Scientist: The starting design is an antibody Fv against a bacterial cytoplasmic protein, possibly just one domain of it.

Target: MINHFEEAHRFSRFNRKSLESDSTCGCFYCIEIYHPEKIDDWADEDENTAICPYCGIDSVIGESSGYPITKEFLKSMHEVWF

Starting design: VH: EVKLEESGGGLVQPGRSMKLSCVASGFDFSEKYMNWVRQSPEKGLEWIAQINNYLNDYETYYSDSVKGRFTISRDDSKSSVYLQMKNLRSEDMGIYYCTWLRLLSDNWGQGTSVTVSS VL: DVVMTQTPLSLPVSLGDQASISCRSSQSLLRGSFSNYFHWYLQKPGQSPKLLIHRVSYRASGVPDRFSGSGSGTDFTLKISRVEAEDLGVYFCSQLAPHGYTFGGGTKLELK

Predicted complex (target, then binder):
Amino acid sequence: MINHFEEAHRFSRFNRKSLESDSTCGCFYCIEIYHPEKIDDWADEDENTAICPYCGIDSVIGESSGYPITKEFLKSMHEVWF
Amino acid sequence: EVKLEESGGGLVQPGRSMKLSCVASGFDFSEKYMNWVRQSPEKGLEWIAQINNYLNDYETYYSDSVKGRFTISRDDSKSSVYLQMKNLRSEDMGIYYCTWLRLLSDNWGQGTSVTVSS
Amino acid sequence: DVVMTQTPLSLPVSLGDQASISCRSSQSLLRGSFSNYFHWYLQKPGQSPKLLIHRVSYRASGVPDRFSGSGSGTDFTLKISRVEAEDLGVYFCSQLAPHGYTFGGGTKLELK
Repeated sequence: MINHFEEAHRFSRFNRKSLESDSTCGCFYCIEIYHPEKIDDWADEDENTAICPYCGIDSVIGESSGYPITKEFLKSMHEVWF
Repeated sequence: EVKLEESGGGLVQPGRSMKLSCVASGFDFSEKYMNWVRQSPEKGLEWIAQINNYLNDYETYYSDSVKGRFTISRDDSKSSVYLQMKNLRSEDMGIYYCTWLRLLSDNWGQGTSVTVSS
Repeated sequence: DVVMTQTPLSLPVSLGDQASISCRSSQSLLRGSFSNYFHWYLQKPGQSPKLLIHRVSYRASGVPDRFSGSGSGTDFTLKISRVEAEDLGVYFCSQLAPHGYTFGGGTKLELK
């Protein structure tokens, strides 16, 4: 059962506000982990969804999601979604 | 202003080799993952290859259609990415774009044309 | 390997018409019941492709609300409620794969 990895994905949308208060985020496409200040571009009409500064995919989640921002967790998310 | 300029295309005979180049400016090139995408009338847009950044040891990935024949590389000191194409076939004909995939971003160059003809 | 099949290949319209473009994926997104990394792009004549709609239904910045996307699983649709001259060009669907994108073959929206 992979409910955690599926559920965590919803924190990759409209996450600008929560990421601004986080100190750690990660991308589940390219598995990079970094401080949200690295994020220099935002998707969708209201520019509220983070774009990974390395791979360019809107697949970023932050620690405020309540999920562990680790290489292991991000790799598991990658396997589910990609 | 982000700019990507591809070059090195032209006419080539089947079975021969060609090397494409792309020079980038207006962004932090060394940290970005870079890609080649080609466009042909018959197949449309087709992703070809990706190269990671220095933090991931420049790992490379290829579509099955070109694996073993094409090699992607980069030179961060020149803000450049390359595509070495060997054993070219007629199905490799098309316009080749380099791109940083920011949501399949709108940061595509104008492309460089590759024509494979006997 | 995921294959994206677009229909129709050419869609002749008059200005003001409603247009509908379909894209079918050879594989379903196995875990993505809520979200798909499925996008629509428009390539206007003489230009490179530009993102139009991301994640099935979210318009990119600056895209008018006459564009809408829908779908899930293997079947996705782009609709234009009233075609304007600036909407002409080739529309591509795409789906993100582990190390790149898979694209549809394109649908040319053109005047009758």

How does it sit?

Colleague: All structures and effects here are computed predictions, with nothing measured in a lab. Numbering runs sequentially along each chain rather than by an antibody scheme.

VH Y33 lies against target C30, Y54 and C55, while CDR-H3 reaches target D41, G56 and D58. VL L96 rests on target Y29, I57 and F82, and the CDR-L3 backbone hydrogen-bonds to that tyrosine. Each candidate is compared with the template, meaning the best design so far.

Scientist: VH R102, in CDR-H3, forms a salt bridge with target D41. What's the binding outcome of R102Q?

Colleague: No meaningful shift is predicted, so the template stays. Glutamine gives up the charge pair and settles against target I57, which may offset the loss.

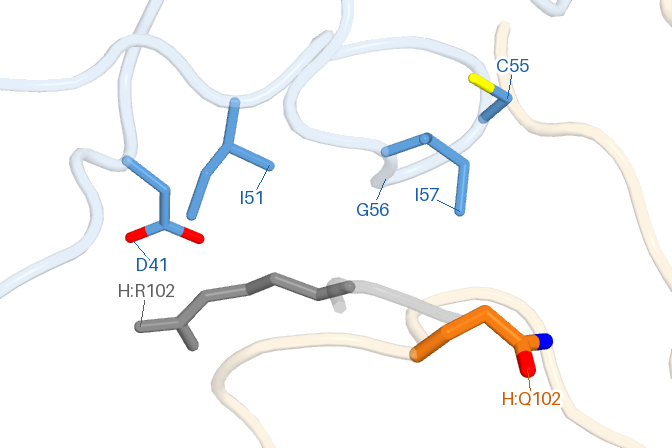
VH R102Q, with the old side chain gray, the new one orange, and target residues including D41 and I57 blue. Only one of the repeated predictions is pictured each time, with dashes for its possible hydrogen bonds; the text follows the consensus of the predictions, so the two can differ.

Scientist: VH S105, in the same loop, has no stable contact with the target. Is S105K harmful or helpful?

Colleague: Helpful, by the prediction, and it enters the template. Lysine forms a salt bridge with target D41, so the gain probably comes from a long, positive side chain reaching an acid that serine cannot.

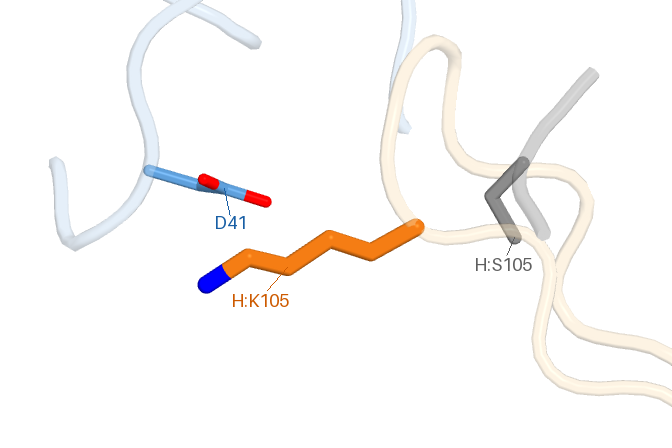
VH S105K with target D41.

Scientist: VL S35, in CDR-L1, also lacks a lasting contact. Does S35A leave binding intact?

Colleague: Yes, predicted binding is essentially untouched, and the template keeps serine. Alanine finds no partner either, suggesting the hydroxyl matters little. Elsewhere, VL Y58 picks up target R13 without evident benefit.

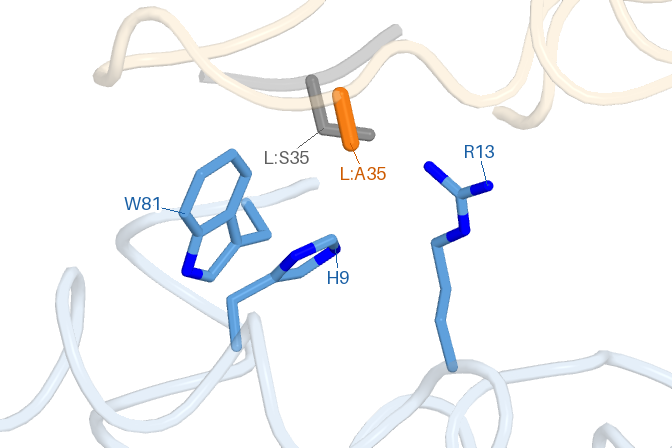
VL S35A with target H9, R13 and W81.

Scientist: VL L96, in CDR-L3, nestles against target Y29, I57 and F82. What's the outcome of L96F?

Colleague: A reduction in predicted binding, so leucine stays. This candidate cannot be placed reliably on the target, leaving its contacts unknown. Phenylalanine is hydrophobic too, so the site probably depends on leucine's particular size and shape.

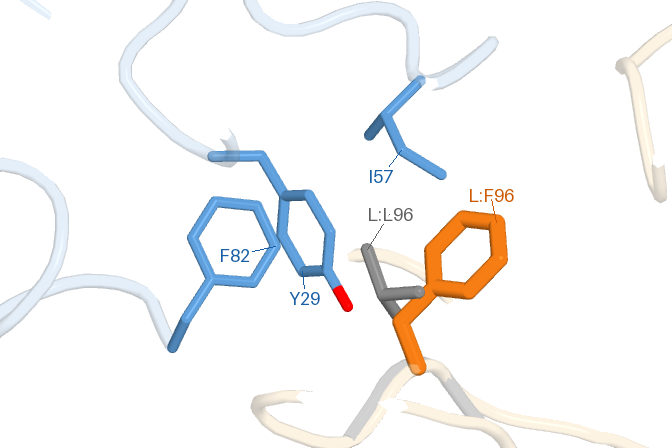
VL L96F with target Y29, I57 and F82.

Scientist: VH Y33, in CDR-H1, touches target C30, Y54 and C55 and hydrogen-bonds to target E32. Is Y33F harmful or helpful?

Colleague: Neither, as modelled, and it isn't kept. Removing the hydroxyl loses the bond to target E32, but the ring contacts and a backbone hydrogen bond with target Y54 survive. Those seem to matter more.

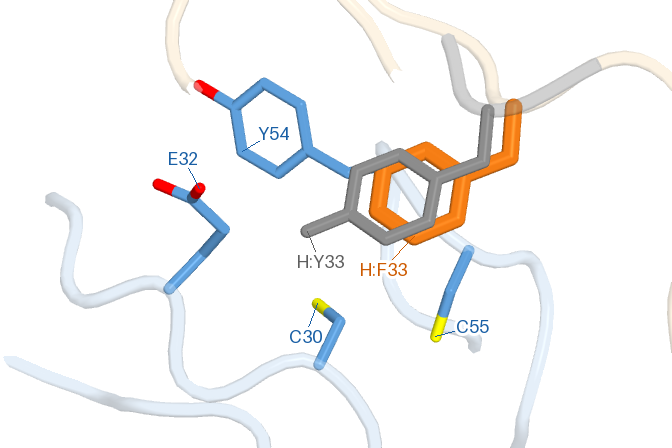
VH Y33F with target C30, E32, Y54 and C55.

Scientist: VH N53, in CDR-H2, only grazes target E32 and Y54. Does N53S leave binding intact?

Colleague: Yes, it's expected to bind about equally, so the template holds. The shorter serine makes no consistent contact. Nearby, VH L55 gains target Y54 while VH N56 loses its hydrogen bond to target E32, perhaps an even trade.

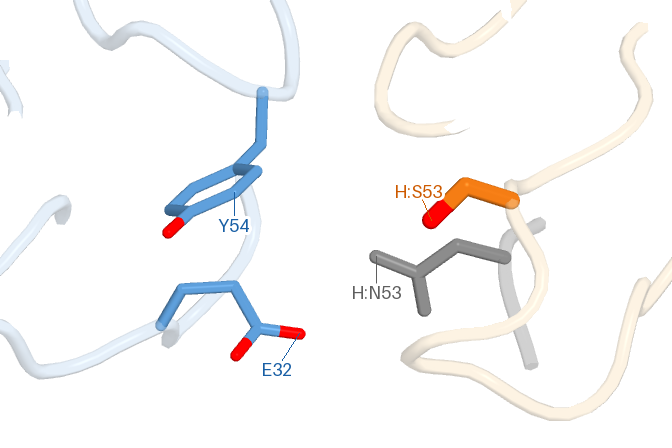
VH N53S with target E32 and Y54.

Scientist: Back to VH Y33, with its ring on target C30, Y54 and C55 and its bond to target E32. What does Y33W do to binding?

Colleague: No meaningful shift is computed, and tyrosine remains. Tryptophan keeps the ring contacts and extends to target Y29, but loses the bond to target E32. The extra surface may simply compensate.

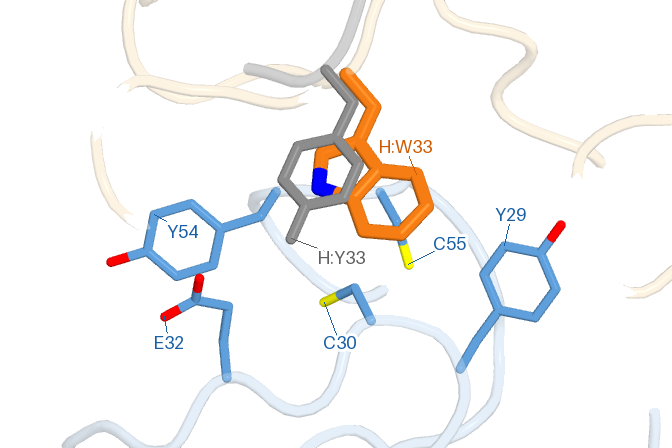
VH Y33W with target Y29, C30, E32, Y54 and C55.

Scientist: VH L103, in CDR-H3, leans on target D58 and shares a backbone hydrogen bond with target G56. Is L103W harmful or helpful?

Colleague: Neither, the prediction suggests, so it's set aside. Tryptophan exchanges both contacts for one with target I57, and VL R31 comes off target W81. The new hydrophobic contact may balance those losses.

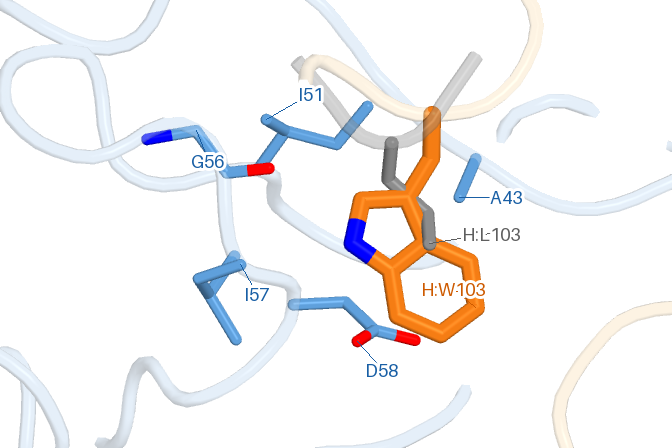
VH L103W with target G56, I57 and D58.

Scientist: Returning to VL L96, against target Y29, I57 and F82, does L96G leave binding intact?

Colleague: No, it severely impairs predicted binding, and the template keeps leucine. No trustworthy arrangement of the complex emerges. Glycine removes the side chain and may loosen the loop. Given phenylalanine's result, this spot seems to need filling without crowding.

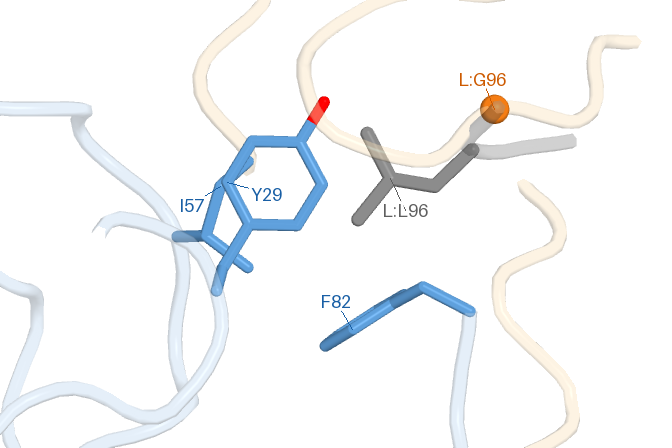
VL L96G overlaid on the template's pose, with target Y29, I57 and F82.

Scientist: In the template, VH W100 of CDR-H3 hydrogen-bonds to the backbone of target Y54. What's the binding outcome of W100Y?

Colleague: No real shift is predicted, so it isn't adopted. Tyrosine holds no regular contact, suggesting that bond is dispensable or is offset elsewhere, as where VH L103 meets target I51.

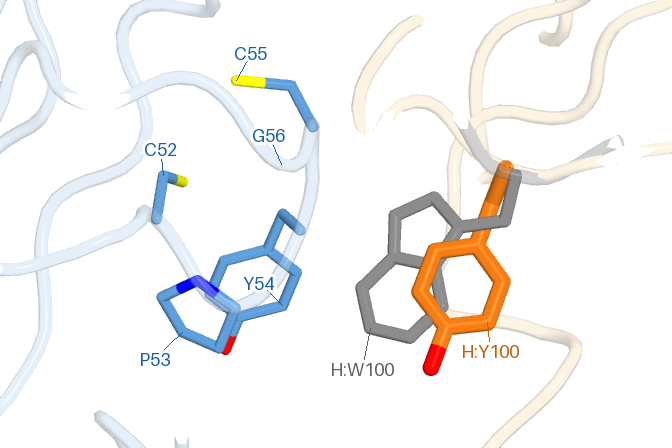
VH W100Y with target P53, Y54, C55 and G56.

Scientist: VL R31, in CDR-L1, lies along target W81. Is R31W harmful or helpful?

Colleague: Neither, as computed, and arginine stays. Tryptophan rests on target W81 as well. Both side chains offer a flat surface to an aromatic ring, which may make them interchangeable here.

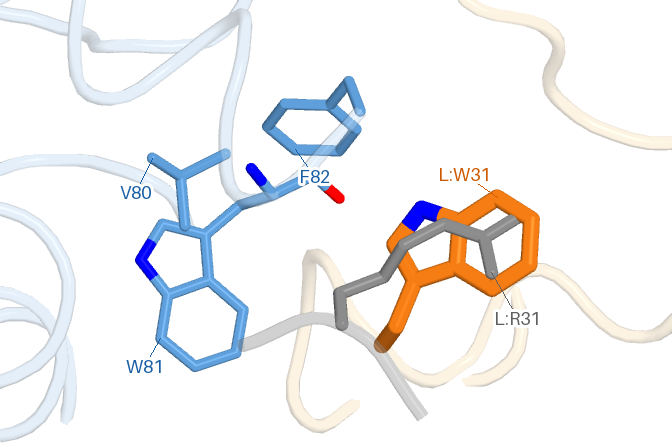
VL R31W with target V80, W81 and F82.

Scientist: VL R55, in CDR-L2, forms salt bridges with target D44 and D58 but presses against the positive target R13. Does R55E leave binding intact?

Colleague: Yes, modelled binding is essentially untouched, and the template is unchanged. Glutamate pairs with target R13 but sits near the negative target D58. In this mixed patch, either charge probably brings both attraction and repulsion.

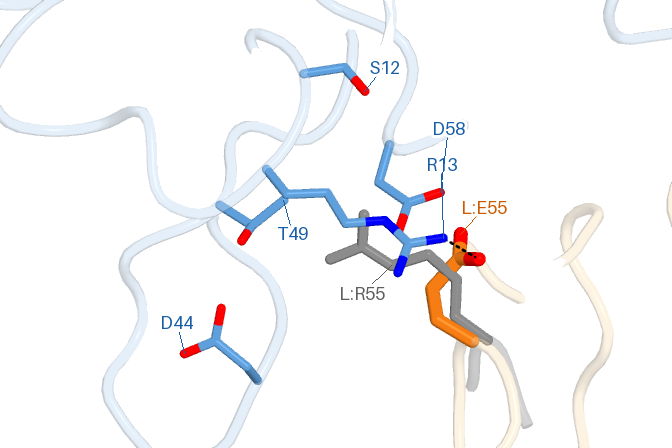
VL R55E with target R13, D44 and D58.

Scientist: VH L104, in CDR-H3, contacts target A43 and I51. What's the outcome of L104T?

Colleague: An improvement in predicted binding, so it joins VH S105K in the template. Threonine only brushes those residues, and the binder shifts position. VH L55 meets target Y54, while VL Y37 trades its hydrogen bond to target H9 for one to target D58 and touches target I57. VH R102 loses its salt bridge. The smaller side chain may let the whole Fv seat better.

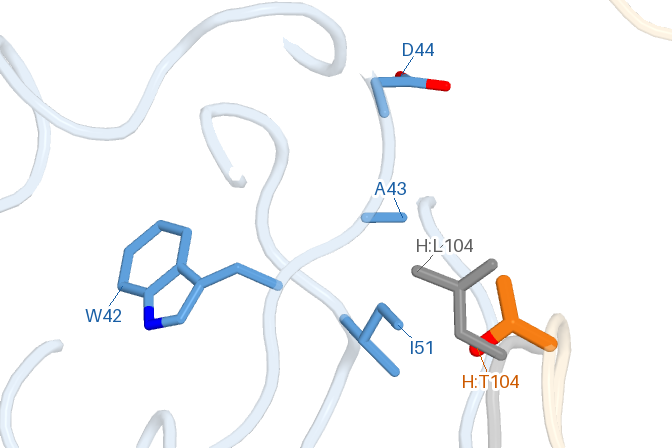
VH L104T with target A43, D44 and I51.

Scientist: VL P98, in CDR-L3, touches target F82, and its backbone hydrogen-bonds to target Y29. Is P98W harmful or helpful?

Colleague: Harmful, according to the prediction, so proline stays. Tryptophan keeps both partners and adds target H78 and E79, so the contacts don't explain the drop. Proline's rigidity may help shape the loop.

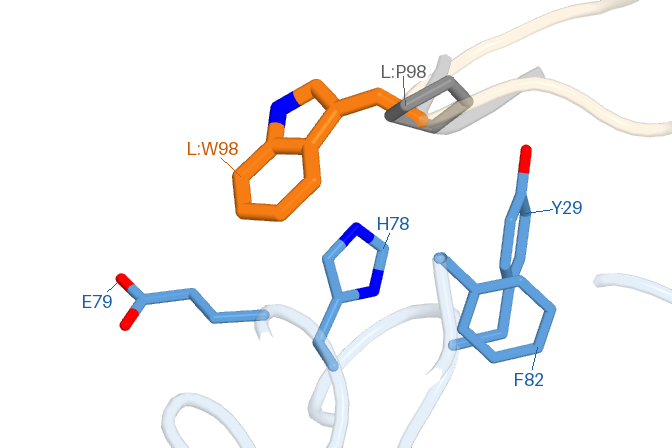
VL P98W with target Y29, H78, E79 and F82.

Scientist: VH E31, in CDR-H1, forms a salt bridge with target K38 and rests on target Y54. Does E31F leave binding intact?

Colleague: No, it's predicted to impair binding and is dropped. Phenylalanine still touches target Y54 but cannot pair with the lysine. A bulky nonpolar ring may be poorly suited to these charged surroundings.

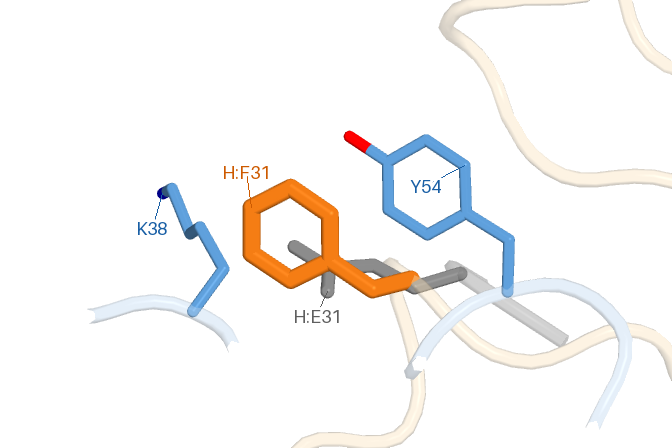
VH E31F with target K38 and Y54.

Scientist: In the current template, VH Y33 touches target C30, Y54 and C55 without its earlier hydrogen bonds. What's the binding outcome of Y33W here?

Colleague: An improvement is predicted, and it's carried forward. Tryptophan adds target Y29 and restores the backbone bond with target Y54. This substitution is neutral without VH L104T, so the shifted pose may be why it helps: tyrosine now has no bond to target E32 to give up. VH E31 also loses its salt bridge, so that bridge alone may not explain the cost of VH E31F.

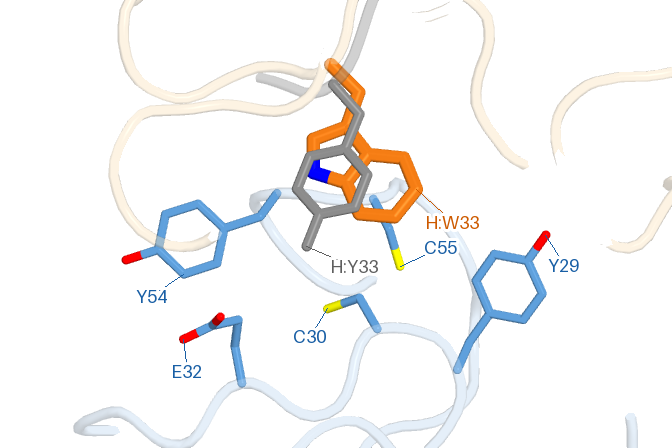
VH Y33W with target Y29, C30, E32, Y54 and C55.

Scientist: VH N56, in CDR-H2, touches and hydrogen-bonds to target E32. Is N56Q harmful or helpful?

Colleague: Helpful, as modelled, and it enters the template. Glutamine still lies against target E32 but now hydrogen-bonds to the backbone of target C30. Its extra methylene probably supplies the reach.

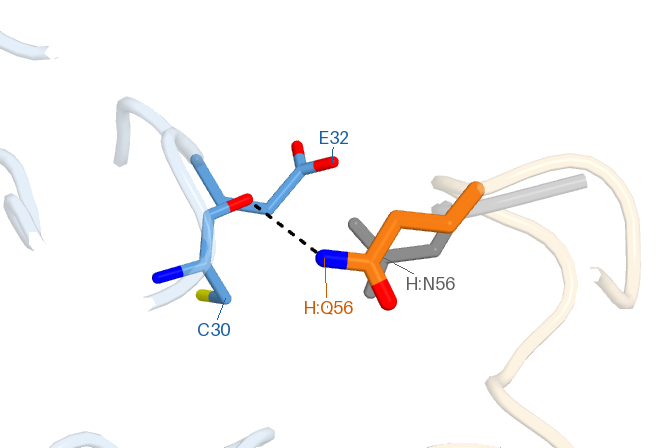
VH N56Q with target C30 and E32.

Scientist: Which design comes out best overall?

Colleague: The one carrying VH Y33W/N56Q/L104T/S105K, with VL unchanged. Its predicted binding is far better than the starting design's, and its interface is modelled with confidence.

Final design: VH: EVKLEESGGGLVQPGRSMKLSCVASGFDFSEKWMNWVRQSPEKGLEWIAQINNYLQDYETYYSDSVKGRFTISRDDSKSSVYLQMKNLRSEDMGIYYCTWLRLTKDNWGQGTSVTVSS VL: DVVMTQTPLSLPVSLGDQASISCRSSQSLLRGSFSNYFHWYLQKPGQSPKLLIHRVSYRASGVPDRFSGSGSGTDFTLKISRVEAEDLGVYFCSQLAPHGYTFGGGTKLELK

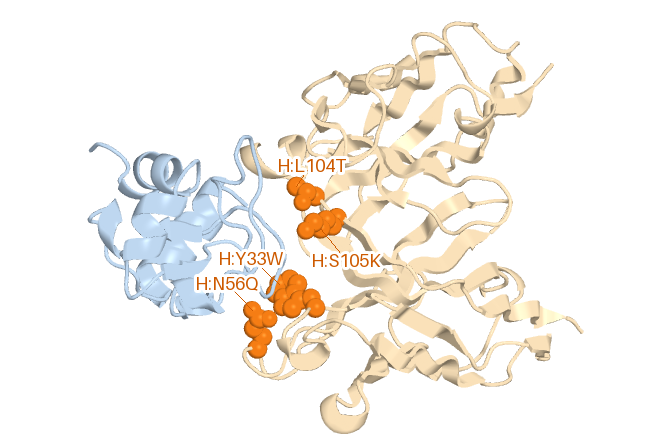
The whole final complex, with the target pale blue, the binder pale orange, and side chains that differ from the start as orange spheres.

Scientist: So what does this target want from a binder?

Colleague: The predictions favor a medium-sized hydrophobic side chain, leucine, at VL 96 against target Y29 and I57, with proline at VL 98 in the loop whose backbone bonds to that tyrosine. They favor an aromatic ring at VH 33 over target C30, Y54 and C55, preferably tryptophan once the smaller threonine occupies VH 104. Around these, polar side chains need reach: lysine at VH 105 for target D41, and glutamine at VH 56 for the backbone of target C30.

They argue against glycine or phenylalanine at VL 96, tryptophan at VL 98, and phenylalanine in place of glutamate at VH 31. Reversing the charge at VL 55 brings no predicted gain, and neither does adding bulk at VH 103 or VL 31.